# Exploring changes to a nanobody against a BrnT family toxin

The target is a bacterial BrnT family toxin.

Target sequence: MDFDWALFQGQGVTVEEVSESFEDPFCIRLLPDRGAIAEHSRYFCLGMTLRGKGVFSVYSTNGKQVKVLAARTMAEEETFFYNRKAREYL

Starting nanobody (VHH), numbered sequentially along the chain: QLQLVESGGGLVQAGGSLRLSCTASGSALGMGWFRQGPGKEREFVAYIIIGFGLTYYADSVKGRFTISRDNAKNTLYLQMNSLKSEDTAVYYCAAETLENVNYYVWGKGTRVTVSS

Co-folded model of the target and the binder:
Amino acid sequence: MDFDWALFQGQGVTVEEVSESFEDPFCIRLLPDRGAIAEHSRYFCLGMTLRGKGVFSVYSTNGKQVKVLAARTMAEEETFFYNRKAREYL
Amino acid sequence: QLQLVESGGGLVQAGGSLRLSCTASGSALGMGWFRQGPGKEREFVAYIIIGFGLTYYADSVKGRFTISRDNAKNTLYLQMNSLKSEDTAVYYCAAETLENVNYYVWGKGTRVTVSS
């Protein structure tokens, strides 16, 4: 995964934790129906670190590089959603 | 499904101000405003990513419009100042949710008319 951290604003999470969450095989990437043509295209990633810390990230991408804008730990609702989707694969 | 109810539209003179509200029935990851003027395509106005306080504005409204949210009331606001006739449109509230990935959930809209 190729990352750009120039604009990163982490809240209780490190660059390493965010990186791990994007490589989670059960990560959920939410791609809104705004496509790549809008400068306001912002996507969400829900993923776990190797130690099981839930991370919610806001990012943009040009298809090759992921620019992480902000990240924090998952809220309770986000964790519930993630766990439900992960169970669908077990 | 998430429900969005807009209010606050009306008739206002150019140079005036108006505040739109949108009450959501549930949680959203982000919420925003779009508008559709007569004979035009629906266009982006403003957006807020909930939890981070990240806001985005169309160039045509920067400095005049302010998006904000009252988390306790689950209500999104659009403060519109220095209104122009070009701002005449139906304004739609939109939301992104965990359950409705890849598309917006839309309100029914509220009409704003700016007279000269």
């Amino acid at each position: 995964m190729d990352f750009d951290w120039a604009l990163f604003q982490g809240q209780g999470v490190t660059v390493e934790e965010v990186s791990e969450s994007f490589e989670d095989p059960f990560c959920i990437r939410l791609l809104p129906d705004r496509g790549a043509i809008a400068e306001h295209s912002r996507y969400f990633c829900l993923g776990m670190t190797l130690r099981g810390k839930g991370v919610f990230s806001v990012y943009s991408t040009n298809g090759k590089q992921v620019k992480v804008l902000a990240a924090r730990t998952m809220a309770e609702e986000e964790t519930f959603f993630y766990n439900r989707k992960a169970r669908e694969y077990l | 499904q998430l429900q969005l109810v807009e209010s606050g539209g009306g008739l206002v003179q150019a140079g005036g101000s108006l505040r739109l509200s949108c009450t959501a029935s549930g949680s959203a990851l982000g919420m925003g405003w779009f508008r559709q003027g007569p004979g035009k395509e629906r266009e982006f106005v403003a957006y807020i990513i909930i939890g981070f306080g990240l806001t985005y504005y169309a160039d045509s409204v920067k400095g005049r419009f302010t998006i904000s949210r009252d988390n306790a009331k689950n209500t999104l606001y659009l403060q519109m100042n220095s209104l122009k006739s070009e701002d005449t449109a139906v304004y739609y509230c939109a939301a992104e949710t965990l359950e409705n990935v890849n598309y917006y959930v839309w309100g029914k809209g509220t009409r704003v008319t700016v007279s000269s």

All structures and effects here are computed rather than measured, with each effect drawn from comparing predicted interfaces.

## 1. E96R

Binder E96 rests against target P32, and arginine reverses its charge. The change is predicted to be deleterious, so the starting design remains the parent sequence. The variant cannot be placed reliably on the target, leaving it unclear whether charge or length is responsible.

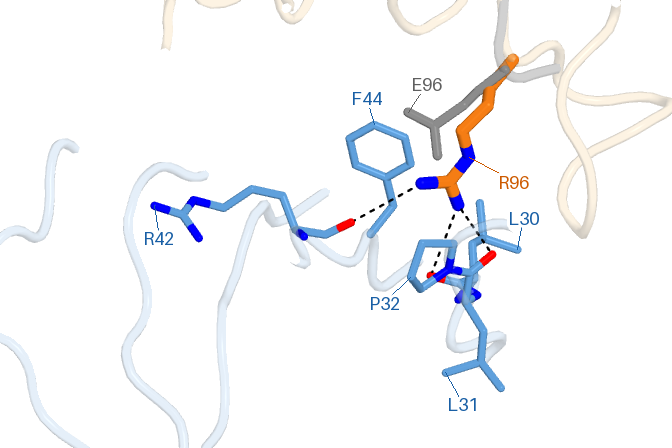
Binder change E96R, with the old side chain in gray, the new one in orange, and target L30, L31, P32, R42 and F44 in blue. These views use one predicted model apiece and draw its polar contacts as dashes; the text follows the consensus of the predictions, so the two can differ.

## 2. L54V+Y104F

Binder L54 grazes target Q9 and A70, while binder Y104 lies against target R34. Shortening the leucine and removing the tyrosine hydroxyl together is computed to be unfavorable. No dependable binding geometry emerges, and neither change can be singled out.

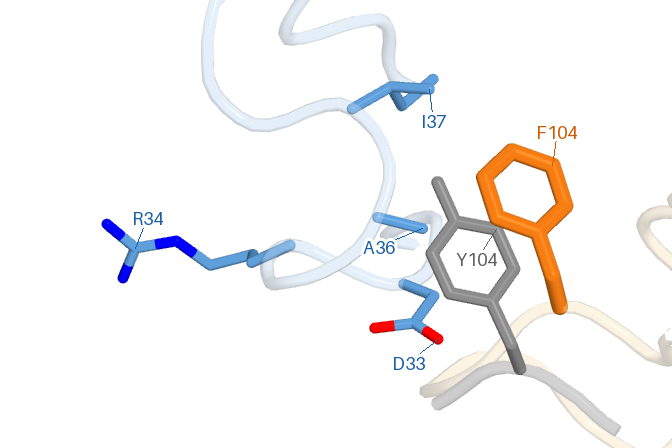
Binder change Y104F beside target D33, R34, A36 and I37.

## 3. N102D

Binder N102 lightly touches target L31 and D33. Aspartate, similar in shape but negatively charged, is predicted to be neutral and is not kept. Its contacts remain just as faint. Elsewhere, binder Y47 and Y104 gain packing on target I37 and A36, respectively, while binder I49 leaves target R42, shifts that may cancel out.

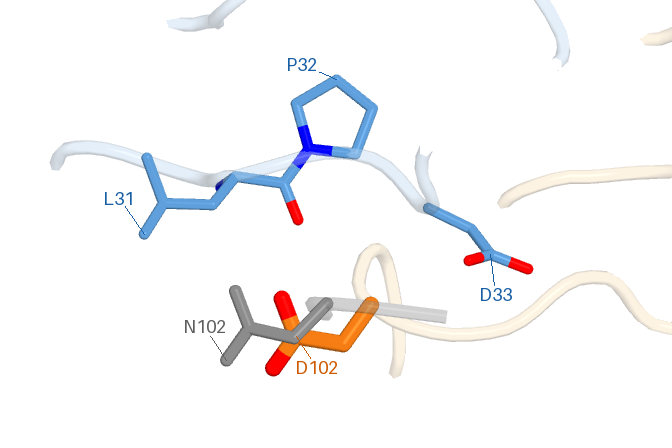
Binder change N102D near target L31, P32 and D33.

## 4. T55I

Binder T55, which has no consistent target contact, becomes the more hydrophobic isoleucine. The computed effect is neutral, and the parent sequence stays. I55 finds no partner either, which probably explains the indifference, although binder S27 loses its hydrogen bond to target E77 and binder E96 its packing on target P32.

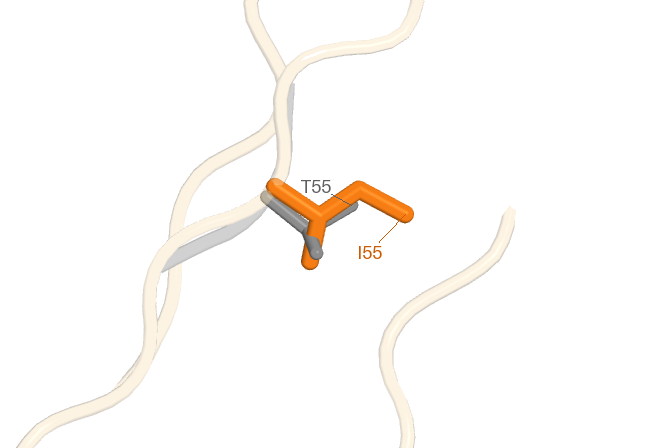
Binder change T55I, with no target residue close enough to draw.

## 5. L54V+E96R

This variant alters binder L54, at the fringe of target Q9 and A70, and binder E96, against target P32. The pair is predicted to be strongly deleterious. There is no trustworthy complex to inspect, but the loss exceeds that of E96R alone, suggesting that L54V adds a cost.

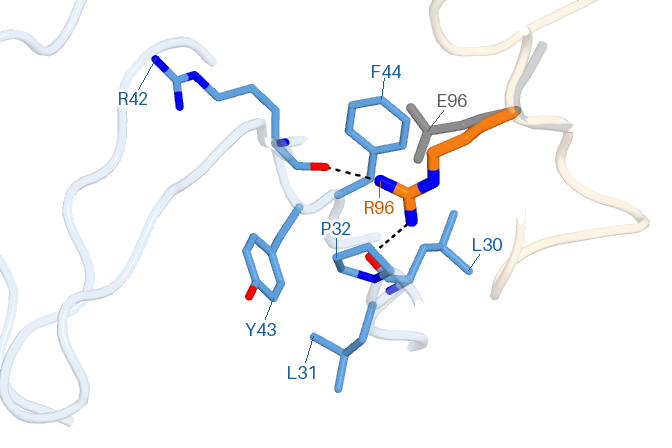
Binder change E96R among target L30, L31, P32, R42, Y43 and F44.

## 6. L29I

Binder L29 sits against F44 on a target strand. Isoleucine, which branches closer to the backbone, is predicted to be beneficial, and this variant becomes the parent sequence.

I29 touches both target F44 and F56. The backbone of binder G51 gains a hydrogen bond to target R72, and binder L54 and V101 now meet target V58 and F44, respectively. The new shape may seat the surrounding loops better on this hydrophobic surface.

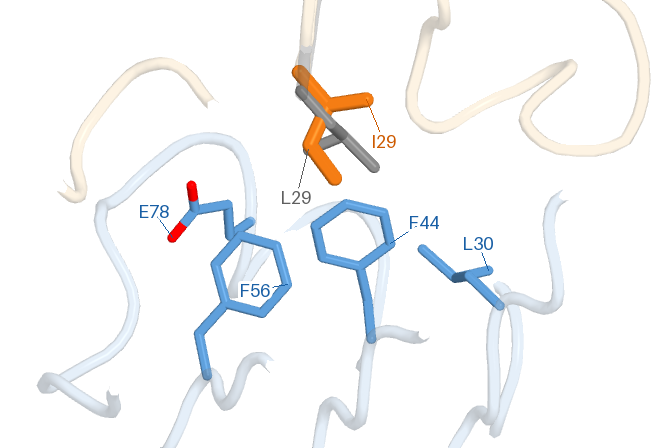
Binder change L29I with target L30, F44, F56 and E78.

## 7. V101L+Y104L

Binder V101 nestles against target L30, P32 and F44, while binder Y104 skims target R34 and I37. Leucine at both positions is computed to be unfavorable.

L101 retains only target L30, while L104 contacts target D33 through packing and a backbone hydrogen bond. Binder G51 loses its bond to target R72, and binder E99 its packing on target F81. These losses plausibly outweigh the gains, though neither change is isolated.

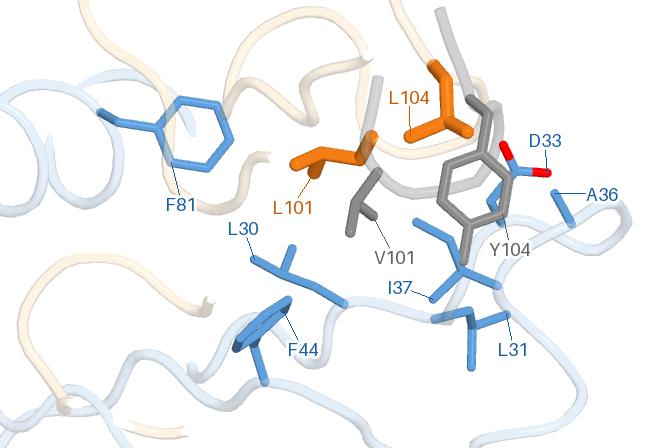
Binder changes V101L+Y104L near target L30, D33, I37, F44 and F81.

## 8. I29M

Binder I29, against target F44 and F56, becomes a longer, more flexible methionine. The predicted effect is deleterious. M29 keeps both partners and adds target L30, but binder G51 and Y56 lose their hydrogen bonds to target R72 and R42, and binder L54 leaves target V58. Extra local contact appears to come at the expense of the wider fit.

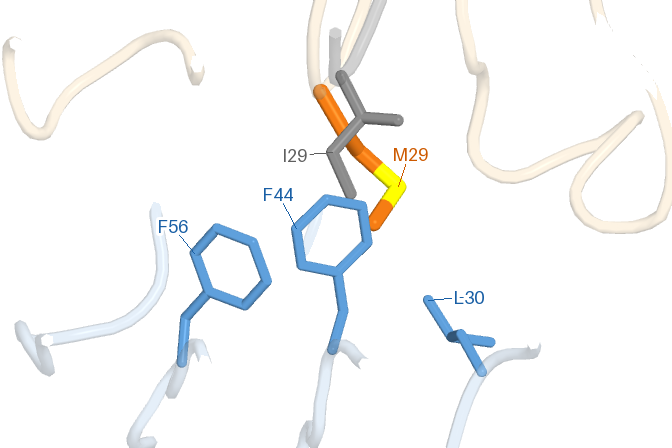
Binder change I29M beside target L30, F44 and F56.

## 9. I29H+Y104E

Histidine replaces binder I29 on target F44 and F56, and glutamate replaces binder Y104, which brushes target R34 and I37. Together they are computed to be unfavorable.

H29 retains both aromatic partners and hydrogen-bonds to target E78, whereas E104 hardly engages target R34 despite their opposite charges. As with I29M, the hydrogen bonds to target R72 and R42 disappear. This suggests a similar disturbance, though either change could contribute.

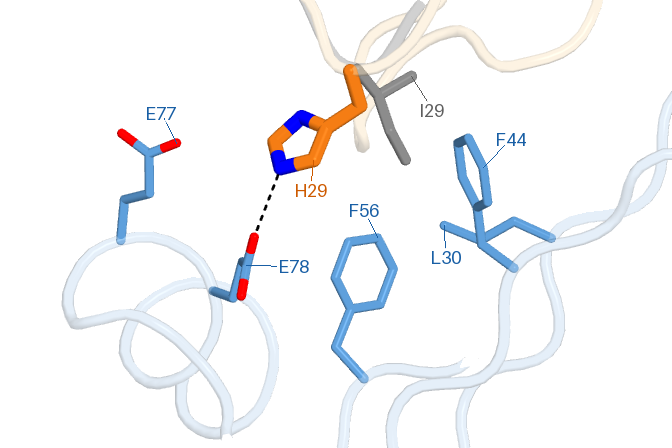
Binder change I29H with target L30, F44, F56, E77 and E78.

## 10. G30I+N102D

Binder G30 has no persistent target contact, and binder N102 only skirts the target loop from L31 to R34. The combination is predicted to be beneficial, and both changes join L29I in the parent sequence.

I30 packs against target F44, which binder V101 relinquishes, and D102 hydrogen-bonds to the backbone of target D33. Covering an aromatic ring and anchoring a loop could both help. N102D was neutral in an earlier parent sequence, but that does not establish G30I as the sole cause.

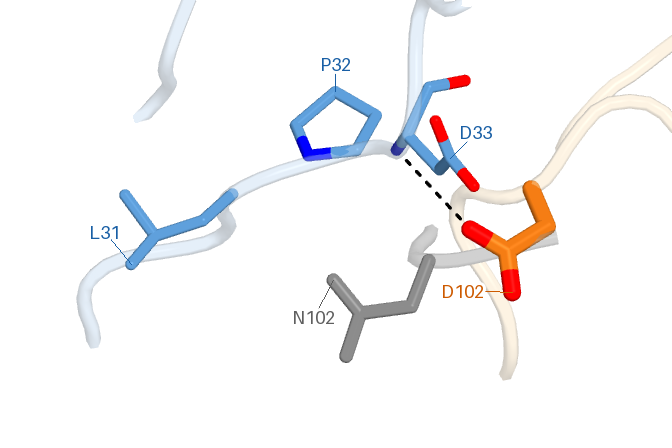
Binder change N102D alongside target L31, P32 and D33.

## 11. E96R

Binder E96 now forms a salt bridge with target R34. Reversing its charge is predicted to be neutral here, so glutamate stays. R96 packs against target P32 and hydrogen-bonds to the backbones of target P32 and R34, while binder I29 regains target F56. These contacts may compensate for the missing salt bridge.

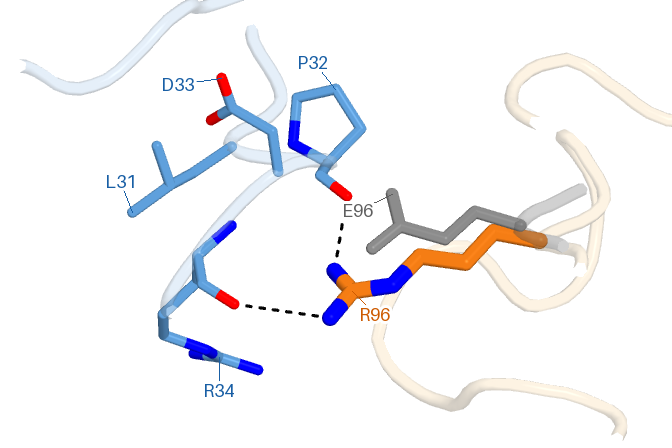
Binder change E96R beside target L31, P32, D33 and R34.

## 12. I49F+F52M

Binder I49 contacts target F44 and V58, and binder F52 lies among target F56, V58, A70, A71 and R72. Adding a ring at the first position while removing one at the second is computed to be highly unfavorable. The binder's placement becomes uncertain, so crowding at 49 and lost packing at 52 are only possible explanations.

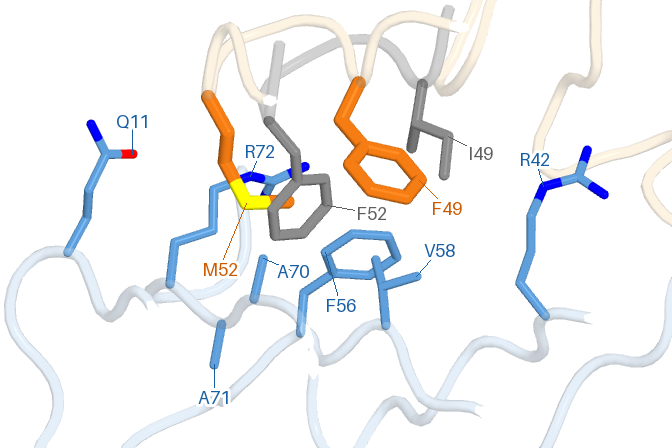
Binder changes I49F+F52M near target R42, F56, V58, A70, A71 and R72.

## 13. Y56P

Binder Y56 both leans on and hydrogen-bonds to target R42. Proline is predicted to be deleterious. P56 makes no lasting target contact, and new contacts elsewhere, including a backbone hydrogen bond from binder I50 to target R72, do not compensate. Losing the ring and hydroxyl is the likely cost, and proline may also strain the backbone.

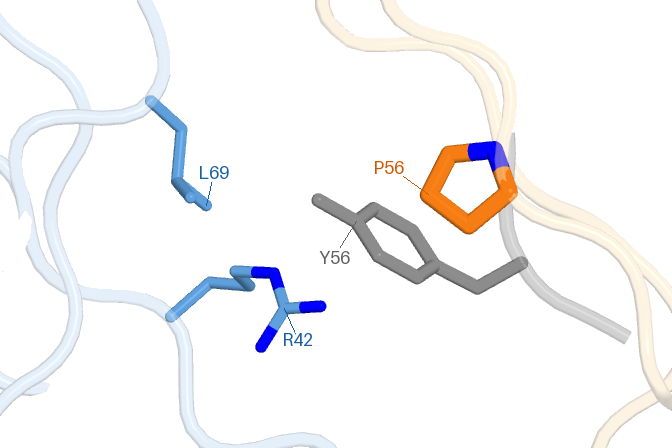
Binder change Y56P with target R42 and L69.

## 14. G51L

Binder G51, only lightly touching target R72 in this parent sequence, receives a leucine side chain. The computed effect is strongly unfavorable. No reliable arrangement is available to explain it, but the loop may need glycine's small size or backbone freedom.

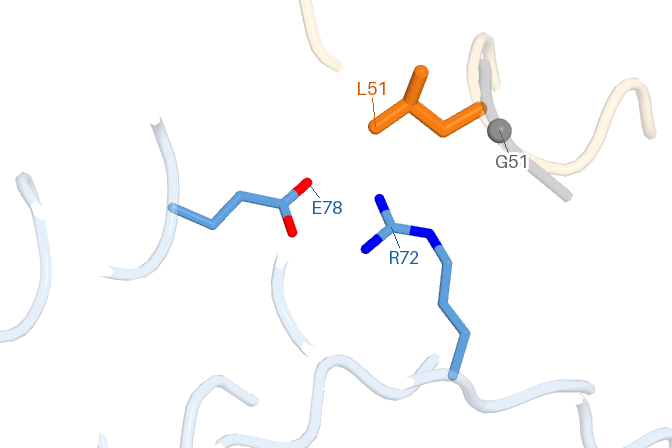
Binder change G51L near target R72 and E78.

## 15. Y104S

Binder Y104 now lacks a stable target partner. The much smaller serine is computed to be favorable and enters the parent sequence. S104 hydrogen-bonds to the backbone of target A36, and binder I30 gains packing on target I37. A short polar side chain probably lets this target loop approach more closely than the bulky ring does.

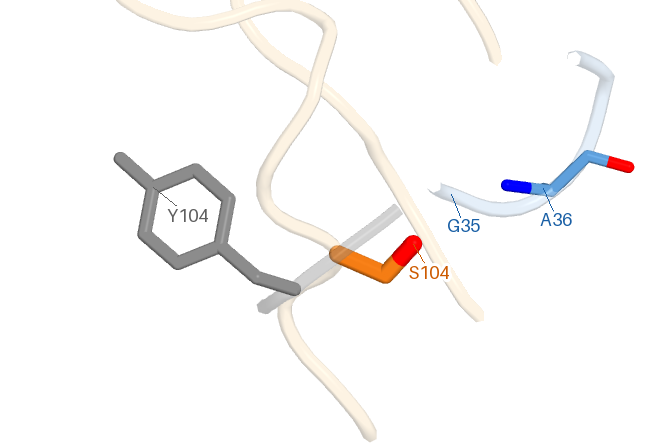
Binder change Y104S beside target G35 and A36.

## 16. E96R

With S104 present, binder E96 hydrogen-bonds to the backbone of target A36. In this setting, arginine is predicted to be strongly deleterious.

R96 instead bonds to the backbone of target L31 and lies against target P32 and D33. Binder Y47 and D102 lose hydrogen bonds to target H40 and D33, and binder V101 leaves target P32. Arginine seems to compete with established loop contacts, which would explain why its cost depends on the parent sequence.

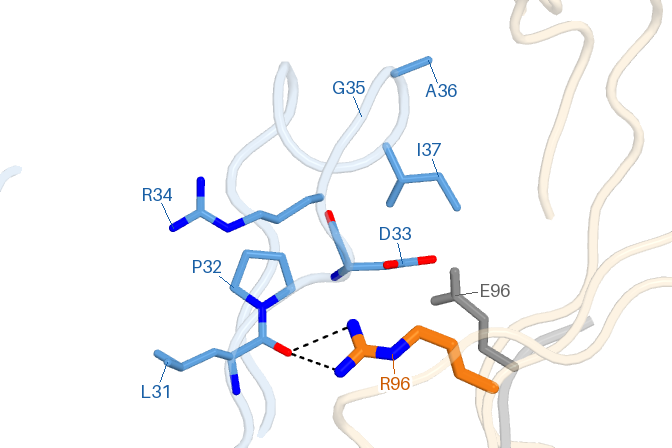
Binder change E96R along target residues L31 through I37.

## 17. I29L+F52M

Binder I29 touches target F44, while binder F52 spans target F56, S57, V58, A70, A71 and R72. Restoring leucine and replacing the ring with methionine is computed to be very unfavorable.

L29 adds target F56 and E78, but M52 retains only target A70 through R72, and binder G51 loses its hydrogen bond to target R72. Reduced coverage of the strands and reversal of L29I may both contribute.

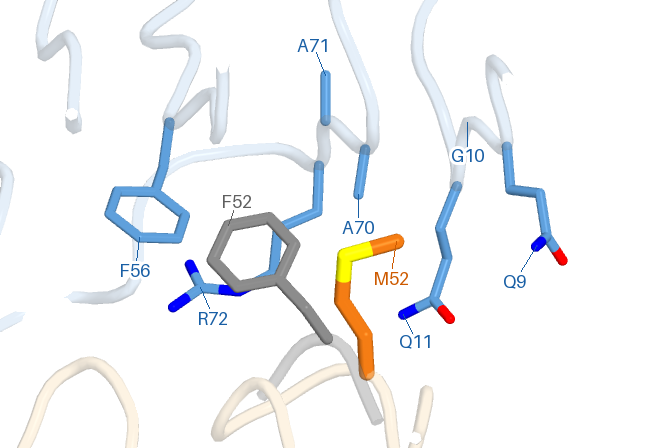
Binder change F52M near target Q11, F56, A70, A71 and R72.

## 18. L98F

Binder L98 rests on E78 and F81 in a target helix. Enlarging it to phenylalanine is predicted to be deleterious. F98 keeps those partners and reaches target L46 and F56, but binder Y47 and Y56 lose hydrogen bonds to target H40 and R42. The extra bulk may shift the binder enough to disturb them.

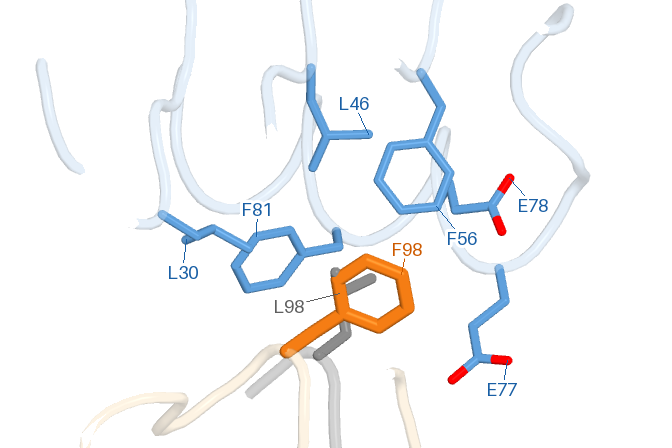
Binder change L98F among target L30, L46, F56, E77, E78 and F81.

## 19. F52I

Binder F52, covering target F56 through V58 and A70 through R72, becomes isoleucine. This change is computed to be unfavorable.

I52 gains a backbone hydrogen bond to target Q11 but no longer reaches target S57 or V58. Binder L54 also leaves target V58, and the bond to target R72 passes from binder G51 to I50. Like methionine, isoleucine appears unable to fill the space as the flat ring does.

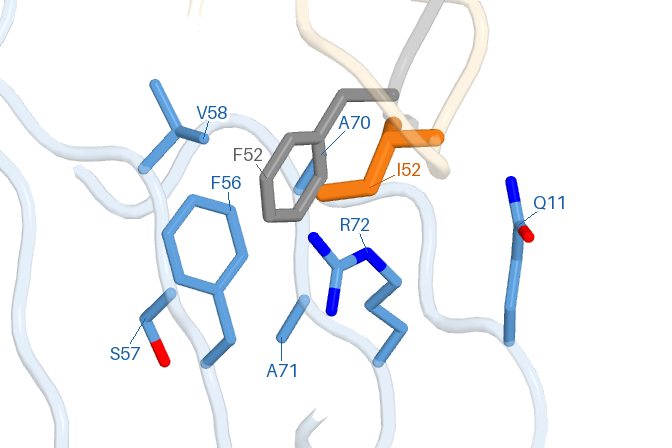
Binder change F52I with target Q11, F56, S57, V58, A70, A71 and R72.

## The resulting design

The best design is variant 15, carrying L29I+G30I+N102D+Y104S. Together these changes are predicted to be strongly beneficial relative to the start, with moderate confidence in the modelled interface.

Final sequence: QLQLVESGGGLVQAGGSLRLSCTASGSAIIMGWFRQGPGKEREFVAYIIIGFGLTYYADSVKGRFTISRDNAKNTLYLQMNSLKSEDTAVYYCAAETLENVDYSVWGKGTRVTVSS

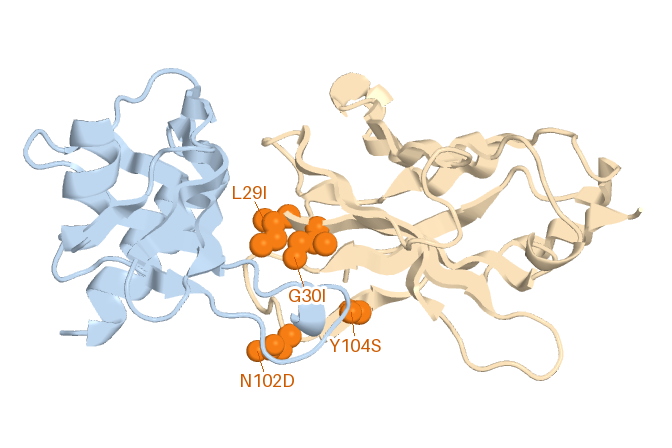
The whole final complex, with the target in pale blue, the binder in pale orange and side chains that differ from the start as orange spheres.

## What the predictions favor against this target

On the target's strands, the predictions favor closely fitted hydrophobic side chains. Binder isoleucines at 29, 30 and 49 cover target F44, binder I49 and L54 meet target V58, and an aromatic ring at binder 52 spans target F56 through V58 and A70 through R72. Glycine is preferred next door at 51, where its backbone bonds to target R72.

Along the target loop, they favor acidic or small polar residues that bond to the backbone: binder D102 to target D33, and binder E96 and S104 to target A36. Compact binder V101 covers target L30 and P32.

Around these patches, the favored design keeps binder Y47 and Y56 for packing and hydrogen bonding with target H40 and R42. At the nearby target helix, binder L98 contacts target E78 and F81, binder S27 hydrogen-bonds to target E77, and binder E99 forms a salt bridge with target R84.

In the binder, the predictions argue against leucine at 51, removing the ring at 52, proline at 56, and arginine at 96, which is neutral at best. They also disfavor methionine at 29 and phenylalanine at 98, which add local packing while hydrogen bonds elsewhere in the interface are lost.